Q: What surface does this minibinder cover on its target, a histidine-phosphotransfer (HPT) domain protein from Dikarya?

Target: MTEEKRQNLQKSGLVEWSVFSELIAMDEDEEGFSKSLFQTFVDQFIETFKEIDDNIKEKNLDKLSSLGHYLKGSAAALGLIKISSQCERIQNYGHKNNFDNFELKKEEDKKLKDTDDDFWIKLIEDALENARDGFEKSKSALNDYFDDEL

Starting binder: SKEEVHRLFQEMMKEFFKGLWELFEEADEEEDEDDEEDEEEDDKEAQKEFLKMLRELAQELKEMR

A model of the two together, with the target as the first chain:
Amino acid sequence: MTEEKRQNLQKSGLVEWSVFSELIAMDEDEEGFSKSLFQTFVDQFIETFKEIDDNIKEKNLDKLSSLGHYLKGSAAALGLIKISSQCERIQNYGHKNNFDNFELKKEEDKKLKDTDDDFWIKLIEDALENARDGFEKSKSALNDYFDDEL
Amino acid sequence: SKEEVHRLFQEMMKEFFKGLWELFEEADEEEDEDDEEDEEEDDKEAQKEFLKMLRELAQELKEMR
Repeated sequence: MTEEKRQNLQKSGLVEWSVFSELIAMDEDEEGFSKSLFQTFVDQFIETFKEIDDNIKEKNLDKLSSLGHYLKGSAAALGLIKISSQCERIQNYGHKNNFDNFELKKEEDKKLKDTDDDFWIKLIEDALENARDGFEKSKSALNDYFDDEL
Repeated sequence: SKEEVHRLFQEMMKEFFKGLWELFEEADEEEDEDDEEDEEEDDKEAQKEFLKMLRELAQELKEMR
């Protein structure tokens, strides 16, 4: 059962396995240590996500970049690659850098130019939606792995 | 107690992530144009240092038992 759960998470592509396995190994020294790390991240992600929503409404691109940078670093430190990659998008778009040349999909949004803050906000909204999806998937996979609710 | 250690750990991790935030905020304000290629290696080294620190913390908590 534990081997099956381990393989399921490893194959999911949601975690950087070299990092995740290091964190789990620390449980040999302190029972529940790795789970506490992920619980802390889950709590912080939820709080920071609310702050991102607020700054989208305020169109504060500089603050959005800083918040994206924070979540990128925190997620990467715990090996949560799906979340970290989307937070990197938020970081860059908040500095008005379309580093990945992402194209807005909706016809009504294609009128926006990169000199308009709404262009960057729309890119951030896409990244945020993907980050939320990655968060829910990662949380679900971790709940399955830990056999508990984070 | 084990419950109190767990809660103290959570508070410590929250302060740690907050400290990472402050470090990243300071780096963004410097606006360095120099070594873009070195950034990836610095991130990996920072992650290794983070994991090492966590391992030491777990061992210290074990010794406090």

A: The binder's two helices lie across a mostly helical face, with hydrophobic target residues such as M26, F33 and L37, acidic ones such as D29 and E30, and the rings of H69 and Y70. All structures and outcomes here come from computation, not measurement. Each variant is compared with the template, the best design so far.

Q: Binder W21 rests on target Y70, and binder A58 on target F33. What do W21R and A58K mean for target engagement?

A: Engagement is predicted to strengthen, and this becomes the template. In the first helix, R21 keeps Y70 and forms a salt bridge with target E51, despite the target's positive K63 nearby. In the second, K58 keeps F33, pairs with target D29, lies against M26 and E30, and hydrogen-bonds to the M26 backbone. Complementary charge probably helps, though neither mutation can be credited alone.

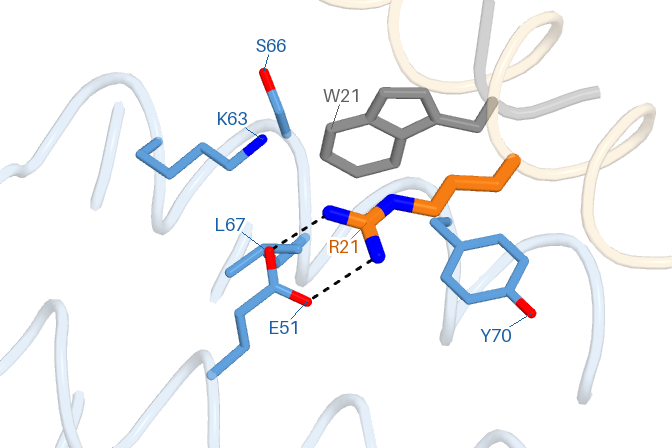
W21R near target E51, K63 and Y70, with the old side chain gray, the new one orange and target residues blue. Dashes in these pictures mark polar contacts in a single prediction; the description keeps to bonds found in a majority of the models.

Q: Binder K62 grazes target D29 and E30, while the terminal R65 pairs with E30. Is binding increased, decreased or unchanged by K62F with R65K?

A: About unchanged in the prediction, so the template stays. K65 preserves the salt bridge and F62 only brushes E30, which suggests little is gained or lost.

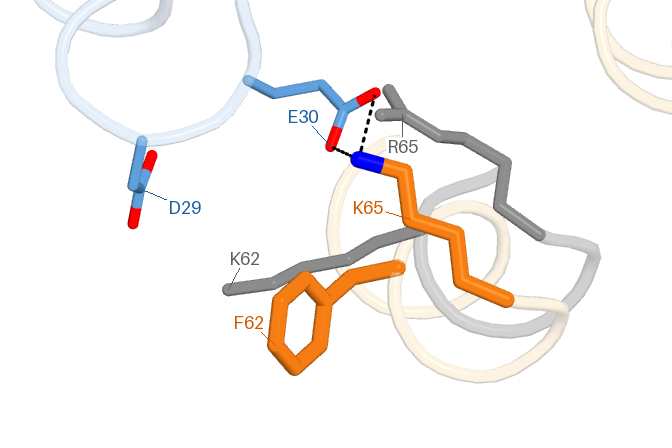
K62F and R65K beside target D29 and E30.

Q: Binder D28, in the first helix, hydrogen-bonds to target S65, S66, H69, Q91 and H95. Is D28H affinity-enhancing, affinity-reducing or neutral?

A: Neutral, as modelled, and it is not kept. Histidine touches S65, S66 and H95 but hydrogen-bonds only to H95. The contacts don't explain why shrinking that network costs so little.

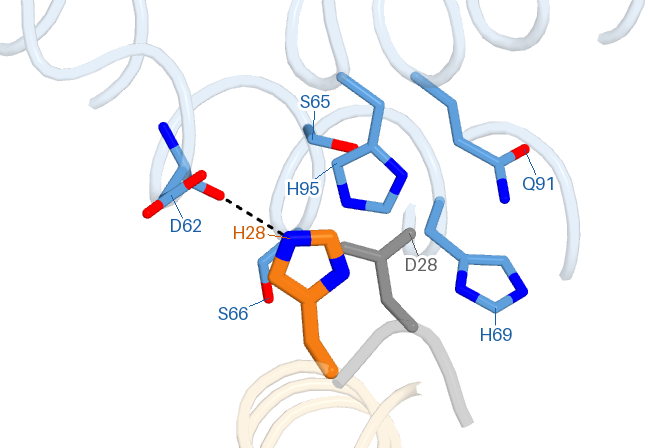
D28H among target S65, S66, H69, Q91 and H95.

Q: Binder A27 hardly reaches target H69, and binder K58 pairs with target D29. Do A27V and K58Y push affinity up or down?

A: Predicted affinity goes down, so both are dropped. V27 meets H69, and Y58 keeps lysine's neighbours but trades the salt bridge for a hydrogen bond. Binder D28 also loses target S65. The missing charge may be responsible, but its effect is not isolated.

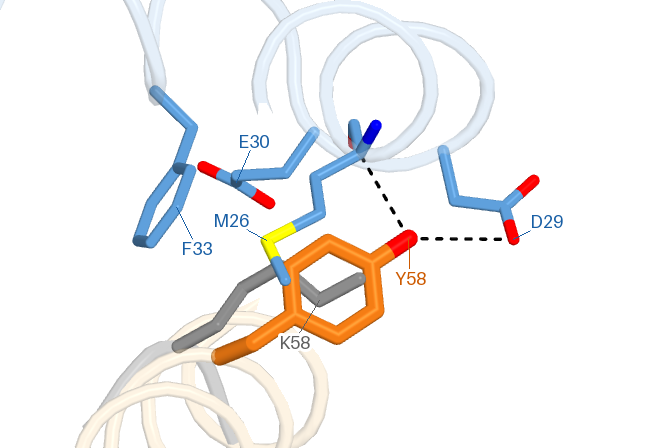
K58Y against target M26, D29, E30 and F33.

Q: Binder loop residue E31 hydrogen-bonds to target H95, and Q47, in the second helix, skims target V19, A76 and A77. Does binding survive E31S with Q47I intact?

A: Yes, it is computed to stay about level, and the template stands. S31 gives up the hydrogen bond while I47 settles on A77, perhaps an even exchange.

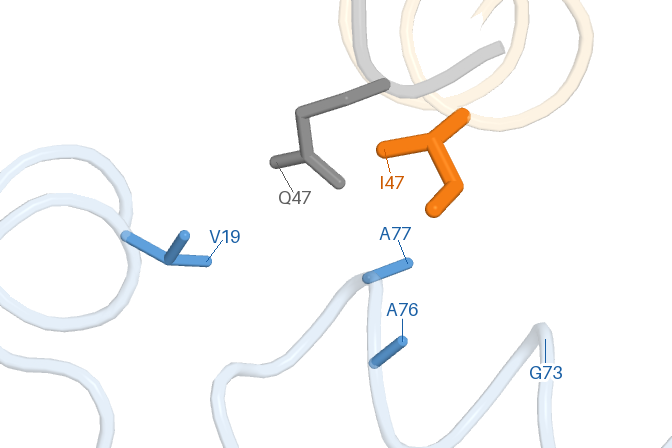
Q47I near target V19, A76 and A77.

Q: Binder L54, in the second helix, sits against target M26, F33 and L37. What consequence do you expect from L54A?

A: Probably no change in predicted engagement, and leucine stays. Alanine loses L37 but still meets M26 and F33, so leucine's full bulk seems dispensable.

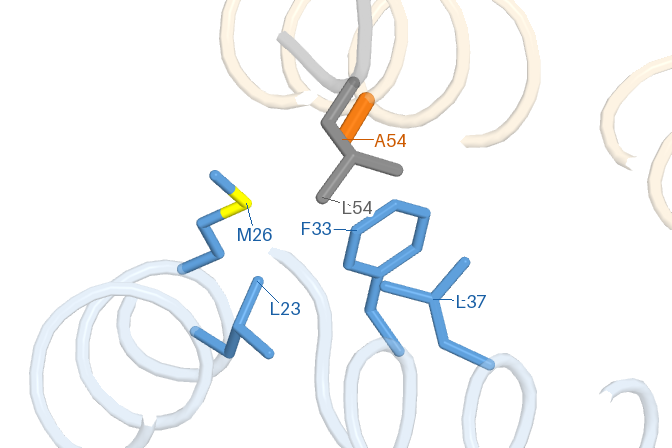
L54A facing target M26, F33 and L37.

Q: Binder F17 lies on target L37, T40, F41 and Q44, while binder L51 brushes target E22, L23 and M26. How would you classify the effect of F17Y with L51Y?

A: Modelled binding is essentially unchanged, and neither is carried forward. Y17 keeps those contacts and hydrogen-bonds to the backbone of target L37, as Y51 does to that of target A77. These bonds may only repay the cost of taking hydroxyl groups out of water.

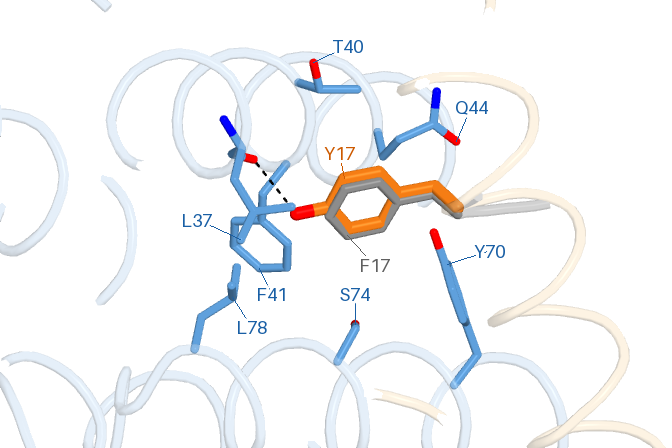
F17Y among target L37, T40, F41 and Q44.

Q: Back at binder L54, on target M26, F33 and L37, is L54N affinity-enhancing, affinity-reducing or neutral?

A: Affinity-reducing, by prediction, and it is discarded. The binder cannot be placed reliably, so there are no new contacts to describe. Since alanine is tolerated, the likely trouble is a polar amide on a hydrophobic patch.

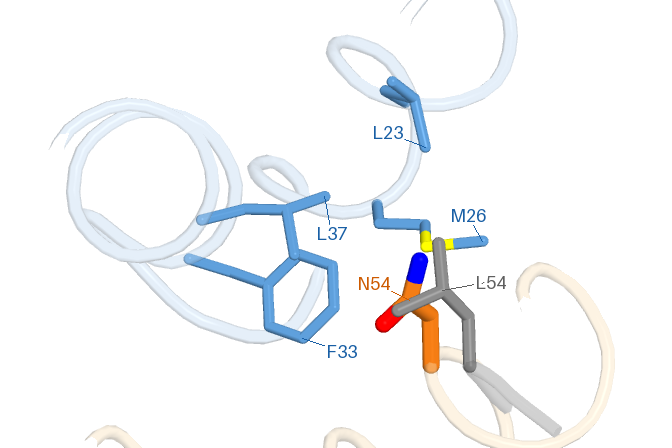
L54N with target M26, F33 and L37.

Q: Binder M13, in the first helix, touches target F33, S36, L37 and T40. Which way do you think M13L moves affinity?

A: Up, in the prediction, and it joins the template. L13 keeps S36, L37 and T40, though both it and binder L57 lose target F33. The less flexible leucine may fit at a lower entropic cost, but the contacts alone don't account for the gain.

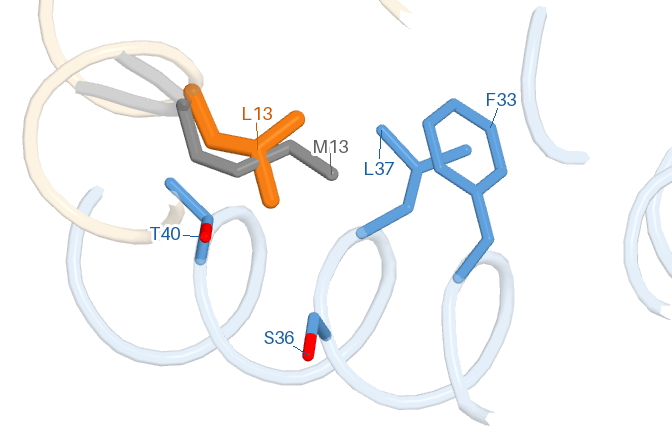
M13L against target F33, S36, L37 and T40.

Q: Binder E25 pairs with target K63 and touches S66, while binder R55 grazes target E22 and M26. Does binding hold with E25D and R55F?

A: No, it is predicted to weaken, so the template stays. D25 keeps the salt bridge and hydrogen-bonds to S66, and F55 rests on M26. However, binder D28 loses its bonds to target S65 and H95. That is an uncertain explanation, given how well D28H is tolerated, and either mutation could be responsible.

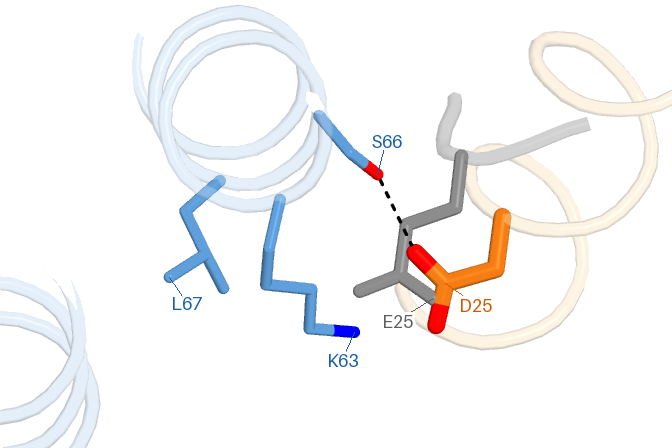
E25D beside target K63, S66 and L67.

Q: In this template, binder E31 hydrogen-bonds to target Q91 and touches H95, and binder Q47 still skims target V19, A76 and A77. What do you predict for E31S with Q47I here?

A: Engagement is again expected to stay much the same, and neither is kept. S31 loses the Q91 bond, and I47 meets A76 and A77. Binder E39 and D43 gain hydrogen bonds to target Q91 and H69 respectively, possibly compensating.

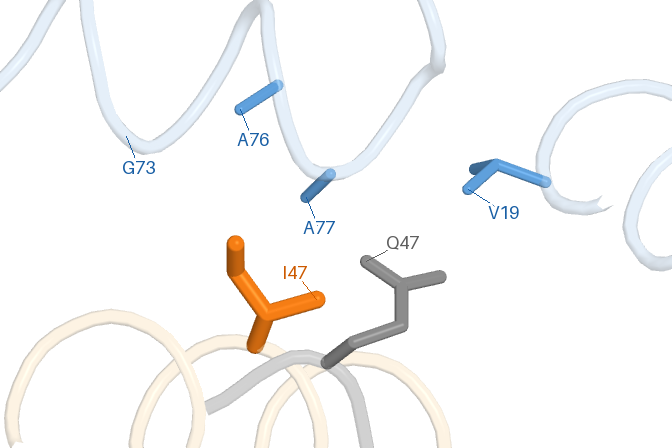
Q47I beside target G73, A76 and A77.

Q: Binder F9, in the first helix, leans on target F33 and S36, while D43, in the second, has no lasting target contact. Do F9K and D43E increase binding, decrease it or leave it unchanged?

A: Computed binding increases, and both enter the template. K9 forms a salt bridge with target E30, and binder L57 regains target F33. E43 makes no lasting contact either. Lysine plausibly suits the acidic loop, but the two mutations are not separated.

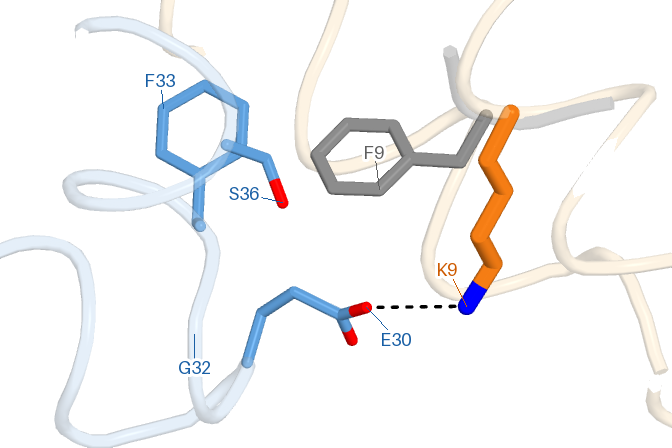
F9K near target E30, F33 and S36.

Q: Binder E31 now only brushes target Q91 and H95. How would you classify the variant with E31S alone?

A: Neutral for predicted affinity, so glutamate remains. Serine just grazes H95, and this loop position appears to contribute little.

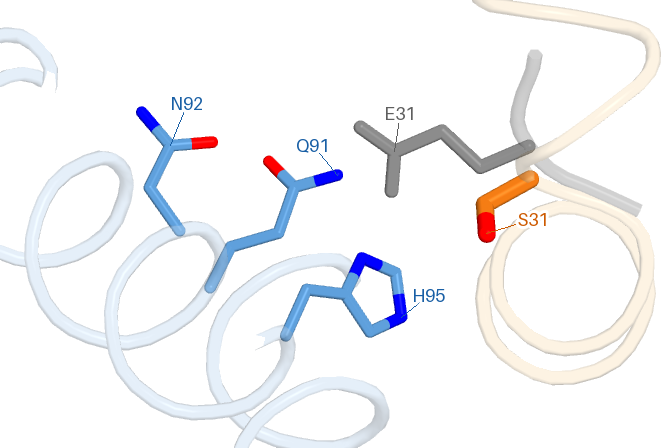
E31S near target Q91, N92 and H95.

Q: Binder R21 pairs with target E51 and rests on Y70, and binder L61 touches target F33. Do R21I and L61S send affinity up or down?

A: Far down, according to the prediction, and both are rejected. No dependable bound arrangement emerges. Isoleucine cannot form the salt bridge and serine offers little hydrophobic surface, so either loss, or both, could matter.

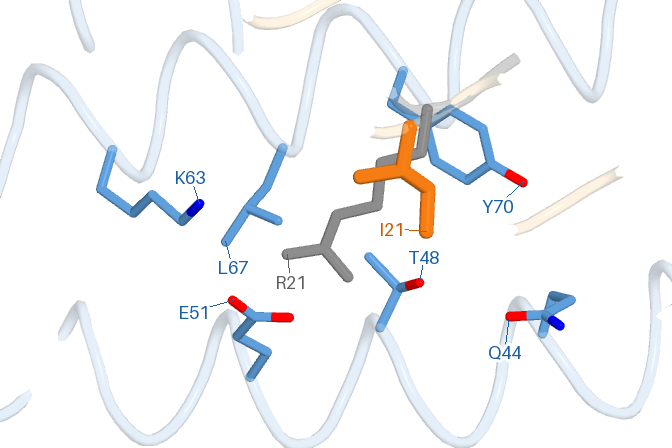
R21I with target E51, K63 and Y70.

Q: Binder F17, in the first helix, still covers target L37, T40, F41 and Q44. Does binding come through F17M intact?

A: No, modelled binding weakens sharply, and phenylalanine stays. M17 retains only T40 and F41. Binder L13 loses target L37 and binder L57 loses target F33, although binder R55 gains a salt bridge to target E22. Since the variant with tyrosine here holds level, the site probably favors a broad aromatic ring.

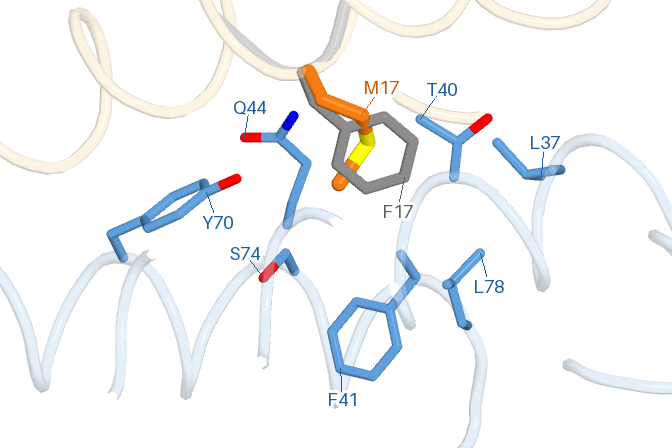
F17M among target L37, T40, F41 and Q44.

Q: Binder K9 pairs with target E30. What does K9N do to engagement?

A: Little change is predicted, and lysine is retained. N9 only skims target E30 and S36, while target F33 gains binder L13 and loses binder L57. The salt bridge therefore seems inessential, and may not explain the earlier gain from F9K with D43E.

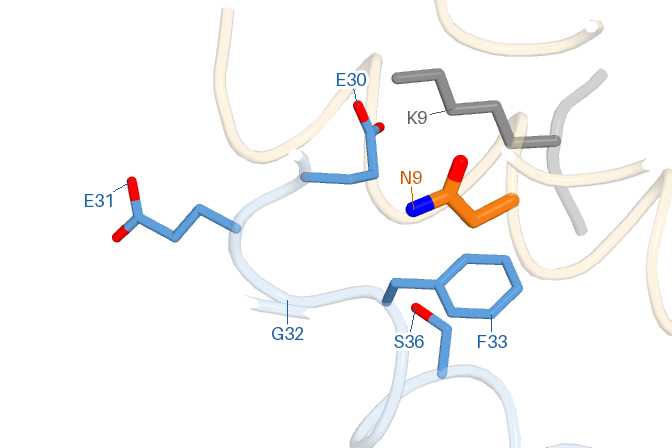
K9N near target E30, F33 and S36.

Q: Binder L61, late in the second helix, rests on target F33. Is binding increased, decreased or unchanged with L61V?

A: Increased, as computed, making this the template. V61 lies against target E30, while binder K9 leaves E30 to hydrogen-bond with target S36. Target F33 again gains binder L13 and loses binder L57. The smaller side chain may let this end of the binder settle more comfortably.

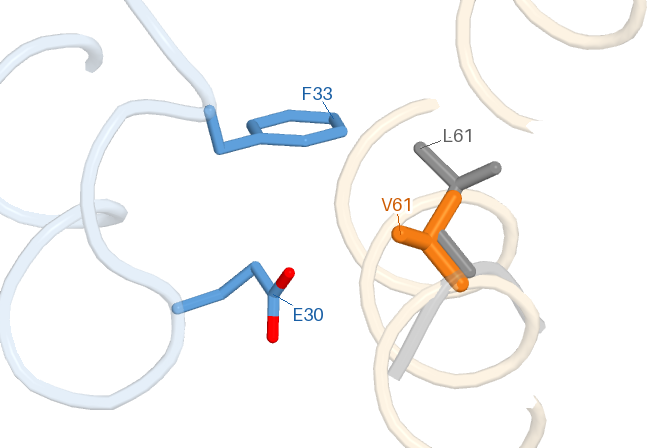
L61V beside target E30 and F33.

Q: Binder F24, in the first helix, lies on target H69, Y70 and G73, and its backbone hydrogen-bonds to H69. In your view, does F24H raise or lower affinity?

A: Neither, the prediction suggests, so the template stands. H24 keeps all those contacts, presumably because one flat ring can replace another here.

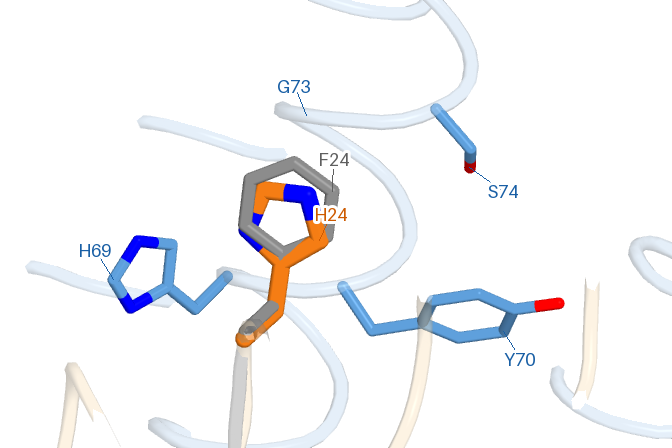
F24H against target H69, Y70 and G73.

Q: Which design comes out best overall?

A: The one carrying F9K, M13L, W21R, D43E, A58K and L61V. It has a confidently modelled interface and is predicted to bind far better than the starting design.

Its sequence: SKEEVHRLKQEMLKEFFKGLRELFEEADEEEDEDDEEDEEEDEKEAQKEFLKMLRELKQEVKEMR

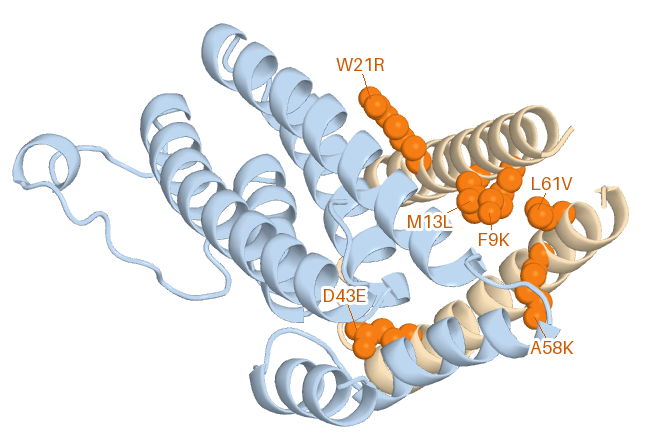
The whole final complex, with the target pale blue, the binder pale orange and side chains that differ from the start as orange spheres.

Q: What does this target want from a binder?

A: The predictions favor a hydrophobic core over target M26, F33, L37, T40 and F41. On the binder, that means an aromatic ring at 17, leucine over methionine at 13 and a nonpolar residue at 54, where alanine suffices. At the edge, valine is preferred to leucine at 61, and phenylalanine or histidine at 24 can cover target H69 and Y70.

Around that core, they favor complementary charges: binder R21 at target E51, binder K58 at target D29 and binder E25 at target K63. Binder D28 supplies hydrogen bonds around target H69, though histidine is tolerated there, and binder positions 9 and 31 accept small polar residues.

They argue against methionine at binder position 17 and asparagine at 54. The pairs R21I with L61S, A27V with K58Y, and E25D with R55F are also best avoided, although the responsible mutation in each remains unknown.